The starting design is a 68-residue helical minibinder set against an mRNA interferase from the PVC group.

Target sequence: MSDSFPKRGEIFWVCLDPTVGTEVKKTRPGLILSNNSSNKFSKRVIIAPITSSTEKCFQFQARIQMPKGVKKVMLDQIRSVDKVRLRGQICSVSQSEMQEVERALRVALALK

Starting binder sequence: SRFAERIRKQSDKYSDWEMIAIALVFELLGGKEPKSPEEAIAGVRRLLELTENPTLRRALRRLARRLS

Predicted complex (target, then binder):
């Protein structure tokens, strides 16, 4: 089964530069936003980084449930990254969470 | 489509924001994948009518030039 590509709505550990000092490569969770045709065939995916801080959730952010609790998706910090930077998959967002992510993305992109 | 596949294979040529613009034209938030440069440019123009984000607008204008 060729299910070897990241899918929209999945959350991965992402290796983001720079790598610091003598520590192992630093990874952060990121939510896959790009559509699955692009996820399958492109070298790059669009991700939104996820942060542990949940105190204030601005309109360009969305709350999601992860194994360690509620986290924030930062739609104002989206990036295009090479798939080689993706490490292990952590989880996936629900359909309702993805709808909220899409609302926040429209705010971040100032889409009417 | 063969057009969309060509764009996806050339992803190394595009900046992060150009890739985000391409993703939006290629239905990140719904819609249909363009089958020609003309359809992609029409998608770019539609997005330019919808967004006030200056970074995205710059990327959309650059993308239109590349597709011309």

The binder's first helix lies along target residues S37 to R44. Its second helix meets the target's R44, I46, I78, S80 and L109, and the following loop reaches target L33 to N35 and the helix carrying E102, L105 and R106. Binder residues 50 to 56 sit against the target's C-terminal end. All structures and effects here come from computation, and none has been confirmed by experiment.

Candidate 1 changes L to M at position 47, and the predicted outcome for engagement of the target is no change. Both side chains, on the binder's third helix, only graze target L111, so this swap of similar hydrophobic residues probably has little to act on. The starting design remains the running best.

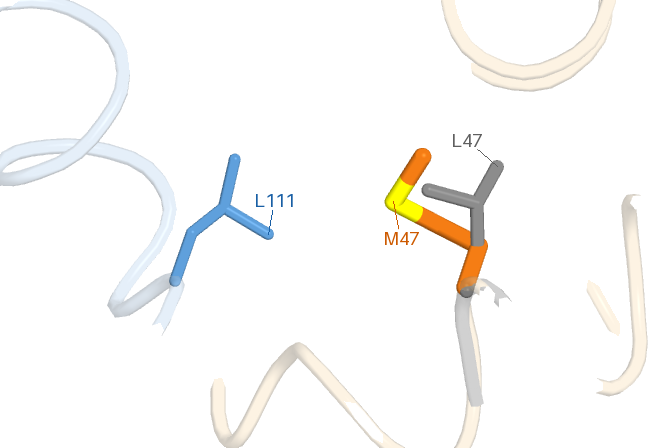
L to M at position 47 beside target L111, with the old side chain in gray, the new one in orange and target residues in blue. Here and below, any dashes link polar atoms that lie close in one sampled model; the text follows the consensus of the predictions, so the two can differ.

Versus the running best, R to Y at position 8 is predicted to bind better. In the first helix, the binder's arginine rests against target S37, F41 and S42 and hydrogen bonds to S38. Tyrosine gives up that bond but packs against the whole patch, whose small serines and exposed phenylalanine plausibly suit a flat ring. Binder K9 also reaches F41, and binder S11 gains hydrogen bonds to target S42 and the K43 backbone. Y8 is carried forward.

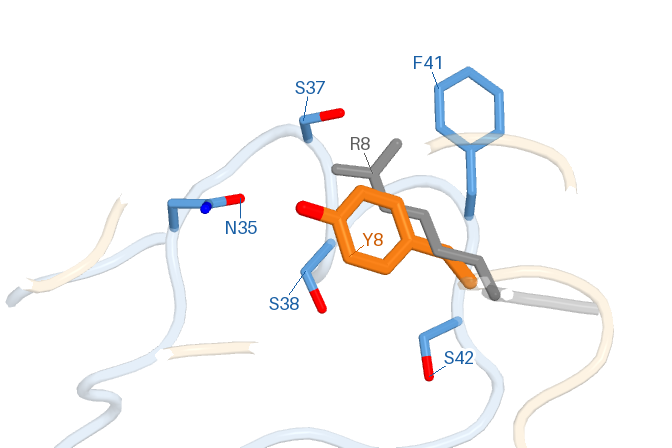
R to Y at position 8, with target N35, S37, S38, F41 and S42.

I'd call the next pair, K to A at position 9 with L to V at position 63, a predicted loser for binding. Alanine hardly reaches target F41, where the lysine's long carbon chain had rested. Position 63 has no steady target contact either way, though valine could weaken the binder's fourth helix. The two effects cannot be separated, and both changes are dropped.

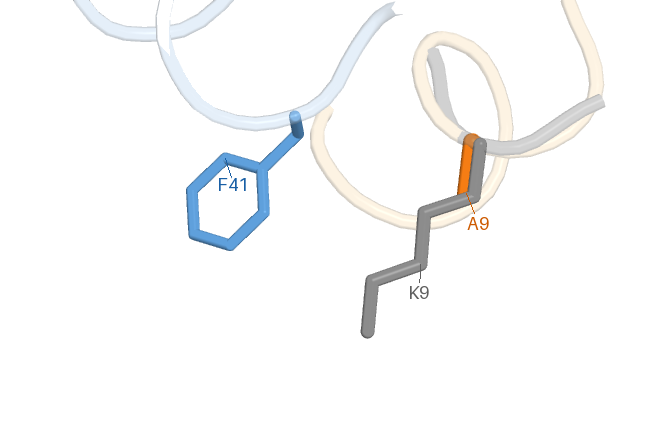
K to A at position 9, with target F41.

One change is made to the binder: Y to F at position 14. Predicted binding is about the same. This loop residue hydrogen bonds to target R44 through its backbone, which phenylalanine does too, so the hydroxyl appears dispensable. Y14 stays.

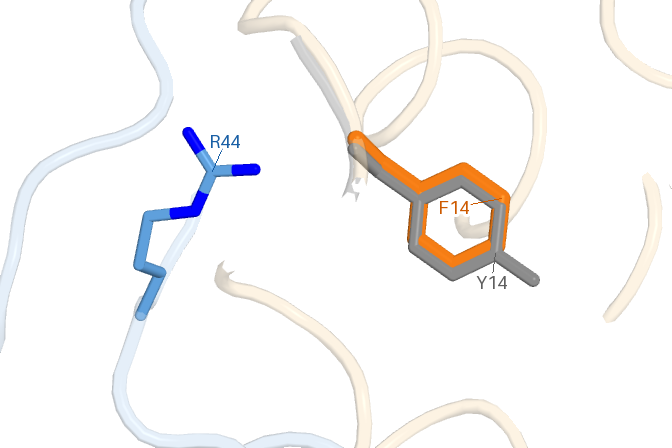
Y to F at position 14, with target R44.

For D to E at position 16, the predicted outcome for target engagement is an improvement. The aspartate, in the second helix, forms a salt bridge with target R44 and touches S80. Glutamate pairs with target R79 instead, lies against R79 and S80, and hydrogen bonds to the S80 backbone. The extra methylene seems to bring the same charge to a better spot on this strand. E16 joins the running best.

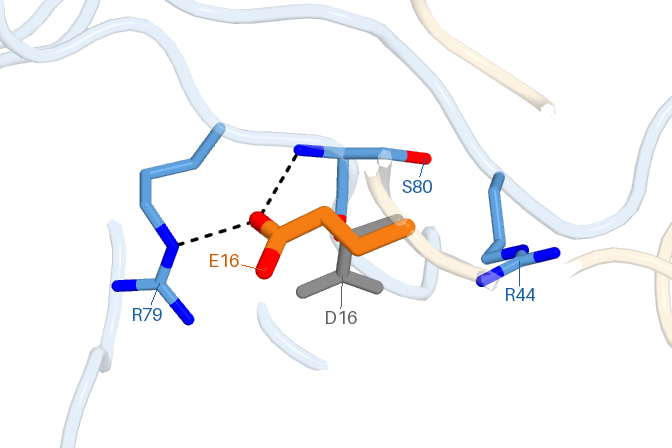
D to E at position 16, with target R44, R79 and S80.

Versus the running best, S to Q at position 11 with T to M at position 51 is predicted to bind far worse. Glutamine loses the serine's hydrogen bonds to target S42 and the K43 backbone. Methionine touches target L109 but cannot replace the threonine's bond to its backbone. The backbone link from binder L50 to target K112 also goes. Either small hydroxyl residue may matter, and both are retained.

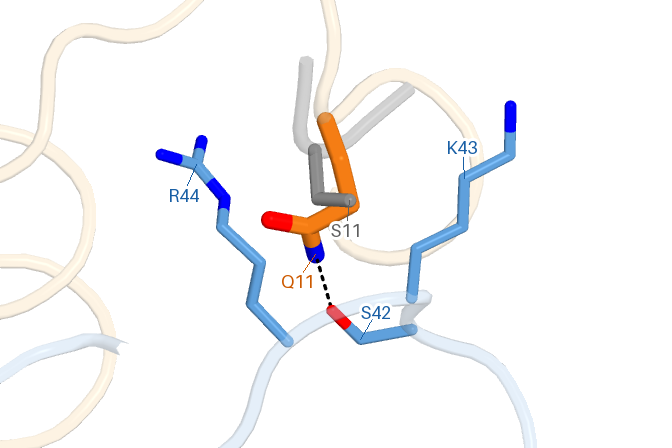
S to Q at position 11, with target S42, K43 and R44.

I'd call E to N at position 27 with N to K at position 53 a predicted winner for binding. Both are loop positions. N27 preserves the hydrogen bond to target N35, and K53 leans on target L109 as the asparagine did. Nearby, binder F26 gains a backbone bond to N35, and binder L28 trades contact with target L105 for S34. The loop may be seated better, but neither change can be credited alone. Both are carried forward.

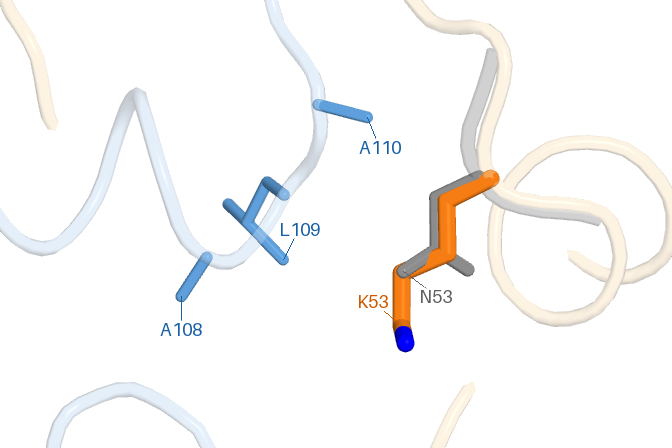
N to K at position 53, with target A108, L109 and A110.

The next change is M to I at position 19, and predicted binding is essentially unchanged. Methionine, in the second helix, touches target R44, while isoleucine also reaches I46 and S80. The wider contact brings no evident benefit, so M19 stays.

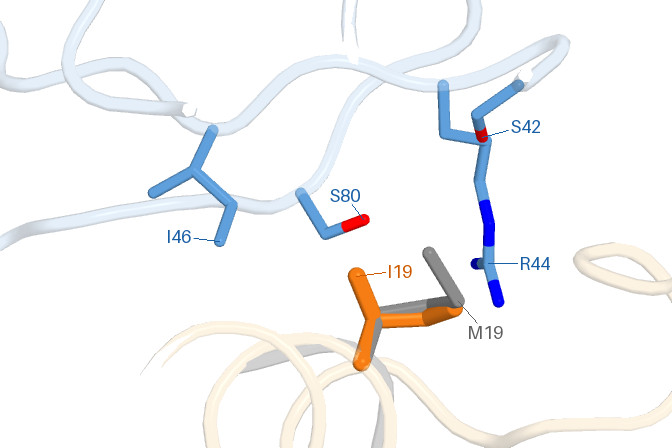
M to I at position 19, with target S42, R44, I46 and S80.

The predicted outcome of L to F at position 24 for target engagement is a loss. The ring extends this second-helix residue's contact from target L109 to I78 and L105. However, binder W17 comes away from L109 and binder I20 from target I46, suggesting that the extra bulk disturbs its neighbours' fit. L24 stays.

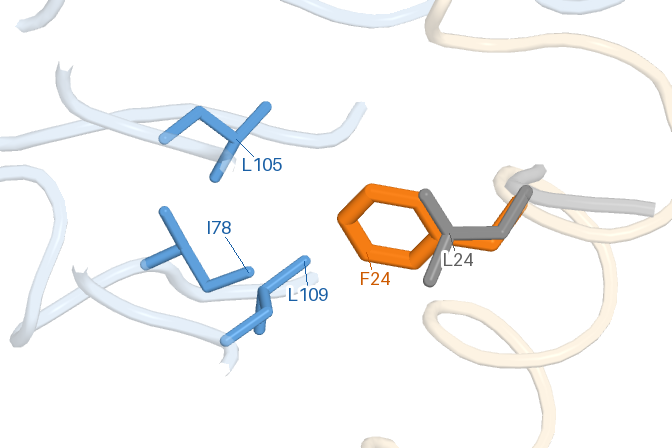
L to F at position 24, with target I78, L105 and L109.

Versus the running best, D to Y at position 12 is predicted to bind about equally well. The first-helix aspartate has a salt bridge with target K43, whereas tyrosine makes no steady contact. That charge pair apparently contributes little, perhaps because water competes for it. The running best keeps D12.

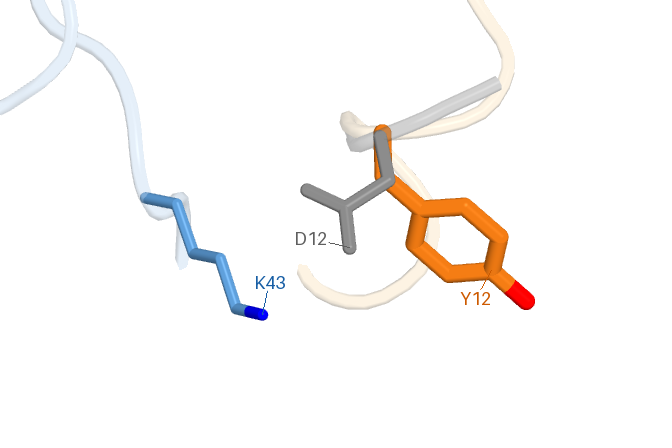
D to Y at position 12, with target K43.

I'd call L to K at position 56 a heavy loser for predicted binding. Leucine, in the fourth helix, lies against target L109. Lysine abandons that contact and brings a positive charge near target K112, while binder W17 also loses L109. Lost hydrophobic packing and charge repulsion probably both contribute. The change is discarded.

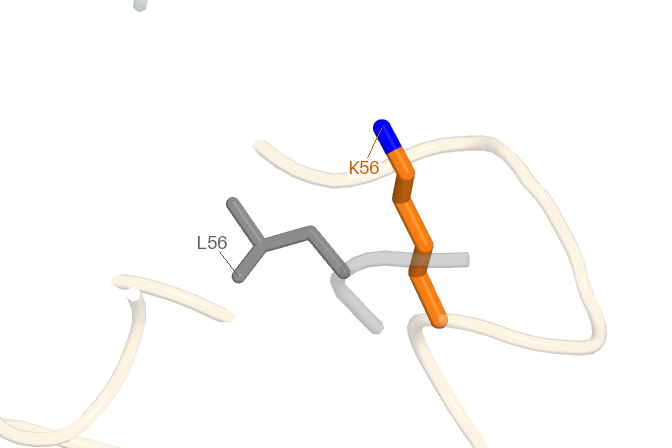
L to K at position 56, with the old binder overlaid on the new pose and no target residue near enough to draw.

Two changes are made to the binder: E to D at position 5 and L to M at position 29. The predicted outcome for binding is a steep decline. D5 still touches target F41, and M29 still meets target E102, L105 and R106. The backbone bond from position 29 to R106 disappears, as does binder I20's contact with target I46, but these differences do not readily explain so large a drop. Neither change is kept.

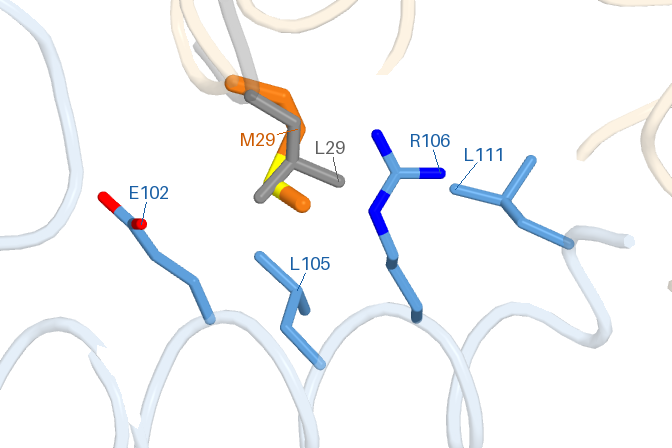
L to M at position 29, with target E102, L105, R106 and L111.

For E to Y at position 16 with L to N at position 56, the predicted outcome for target engagement is a large loss. Tyrosine touches target R79 but lacks the salt bridge and the bond to the S80 backbone. Asparagine, like lysine before it, loses target L109. The result fits a need for an acid at 16, a hydrophobic residue at 56, or both. The pair is dropped.

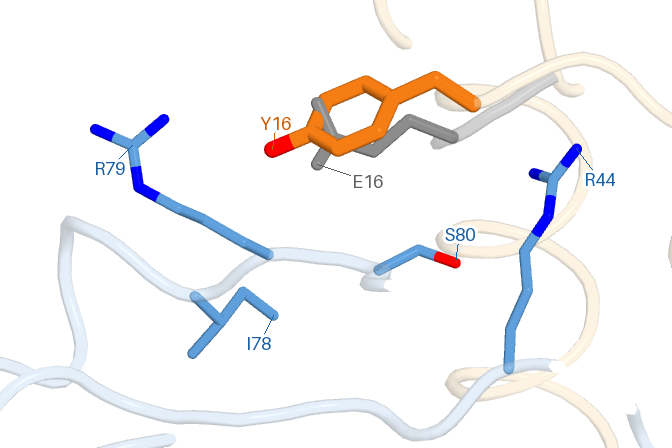
E to Y at position 16, with target R44, I78, R79 and S80.

Versus the running best, F to Y at position 26 is predicted to bind far worse. This second-helix residue keeps its backbone bond to target N35, so the contacts do not explain the result. The added hydroxyl might be poorly accommodated within the binder itself. F26 stays.

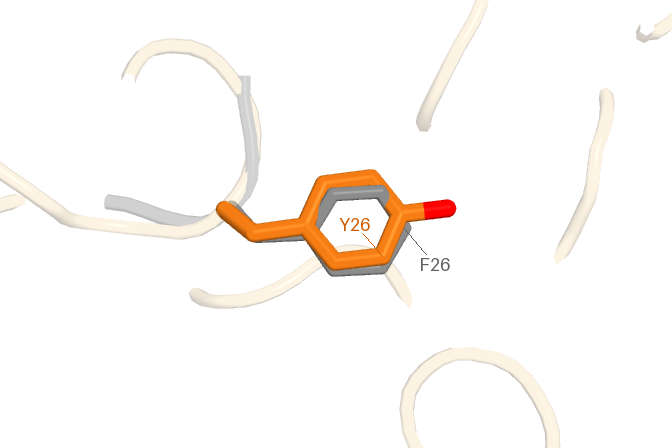
F to Y at position 26, with no target residue near enough to draw.

I'd call E to D at position 16 with L to N at position 28 a heavy loser for predicted binding. D16 returns to target R44, the arrangement that fared less well earlier. N28 loses the leucine's packing against target L33 and S34 and its backbone bond to the target's R8. Binder F26 and L29 shed contacts too, suggesting that L28 anchors the loop, though its share of the loss is unknown. Both changes are discarded.

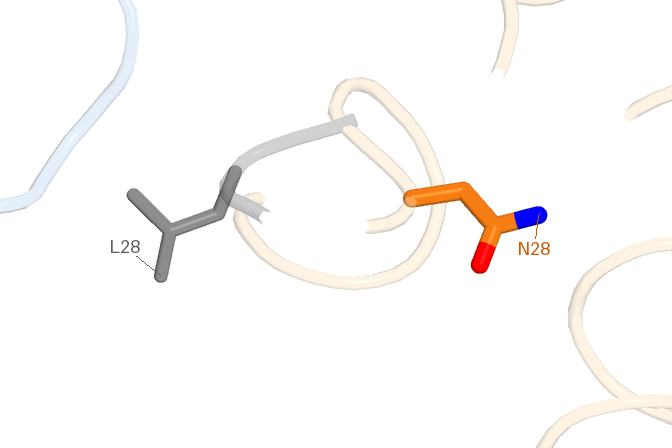
L to N at position 28, with the old binder overlaid on the new pose and no target residue near enough to draw.

The binder next takes E to Y at position 5 and Y to T at position 8. Predicted binding declines sharply. Y5 loses the glutamate's contact with target F41, T8 only brushes F41 and S42, and binder K9 lets go of F41 as well. Uncovering this patch is a likely cause, although the changes are not tested separately. Neither is kept.

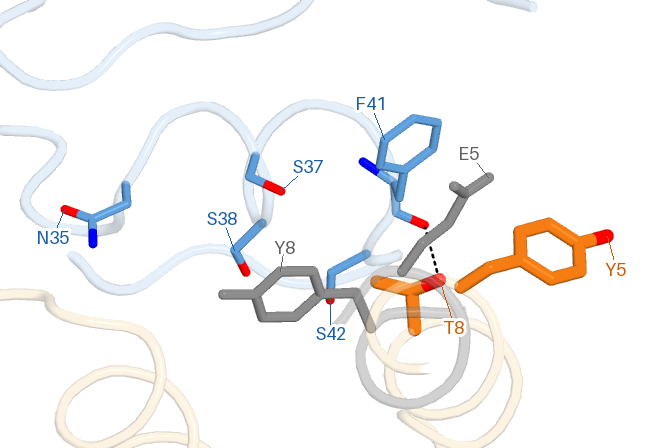
Y to T at position 8 and E to Y at position 5, with target N35, S37, S38, F41 and S42.

The predicted outcome of L to N at position 24 with K to H at position 53 is a loss of engagement. Histidine maintains contact with target L109, but the polar N24 scarcely reaches it. Together with the phenylalanine result, this suggests a preference for a medium-sized hydrophobic residue at 24, though H53 may contribute. The running best is unchanged.

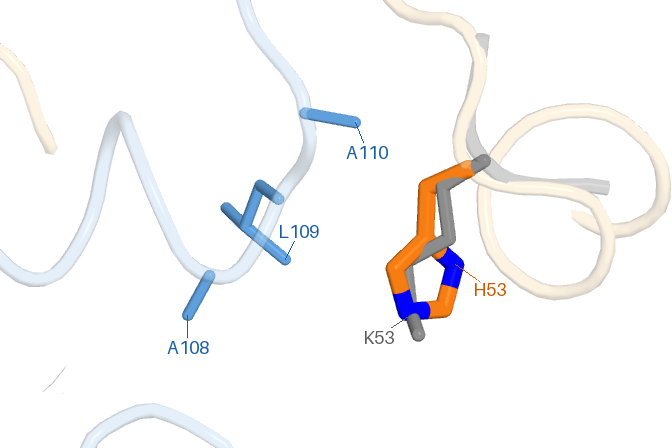
K to H at position 53, with target A108, L109 and A110.

Versus the running best, L to F at position 29 is predicted to bind about equally well. The ring covers target E102, L105 and R106 and extends to L111. Like methionine, it loses the backbone bond to R106, so that bond alone is unlikely to account for the earlier drop. L29 stays.

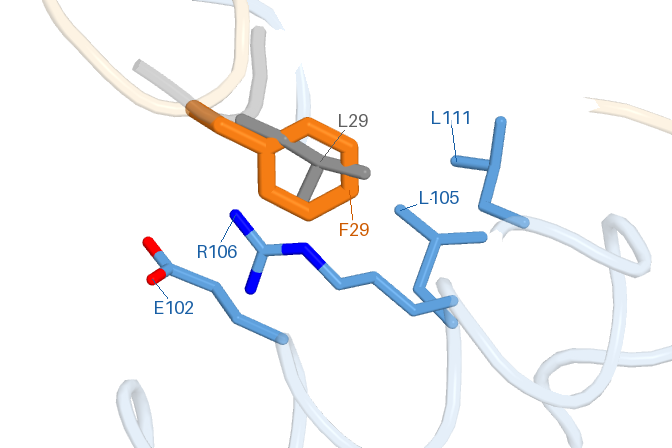
L to F at position 29, with target E102, L105, R106 and L111.

The overall best is candidate 7, carrying Y8, E16, N27 and K53. It is predicted to bind far better than the start, with a confidently modelled interface.

Final binder sequence: SRFAERIYKQSDKYSEWEMIAIALVFNLLGGKEPKSPEEAIAGVRRLLELTEKPTLRRALRRLARRLS

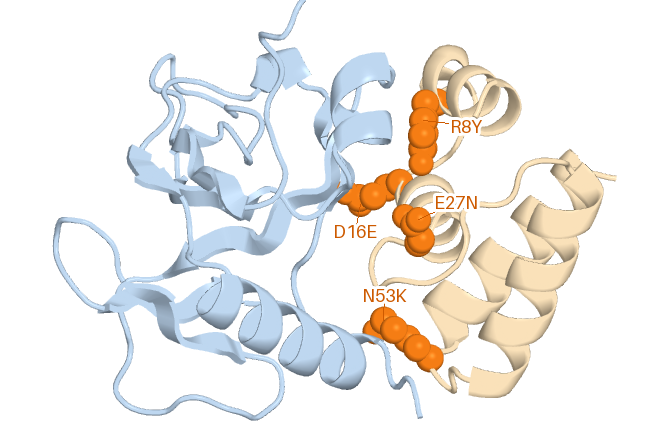
The final complex, with the target in pale blue, the binder in pale orange and side chains that differ from the start as orange spheres.

Against this target, the predictions favor an aromatic ring at binder position 8, covering the target's S37 to S42 patch, and a glutamate at 16, long enough to reach target R79 and the S80 backbone. They favor leucines at binder 24 and 56 around target L109, and phenylalanine at 26. Paired changes give less certain support to leucine at 28 against target L33 and S34, small hydroxyl residues at 11 and 51 that bond to the target's backbone, and N27 together with K53.

Binder positions 12, 14, 19, 29 and 47 each tolerate at least one substitution without predicted gain. The changes to avoid are lysine at 56 near target K112, a bulky ring at 24, tyrosine at 26 and, more tentatively, polar replacements for the interface leucines or short side chains facing target F41.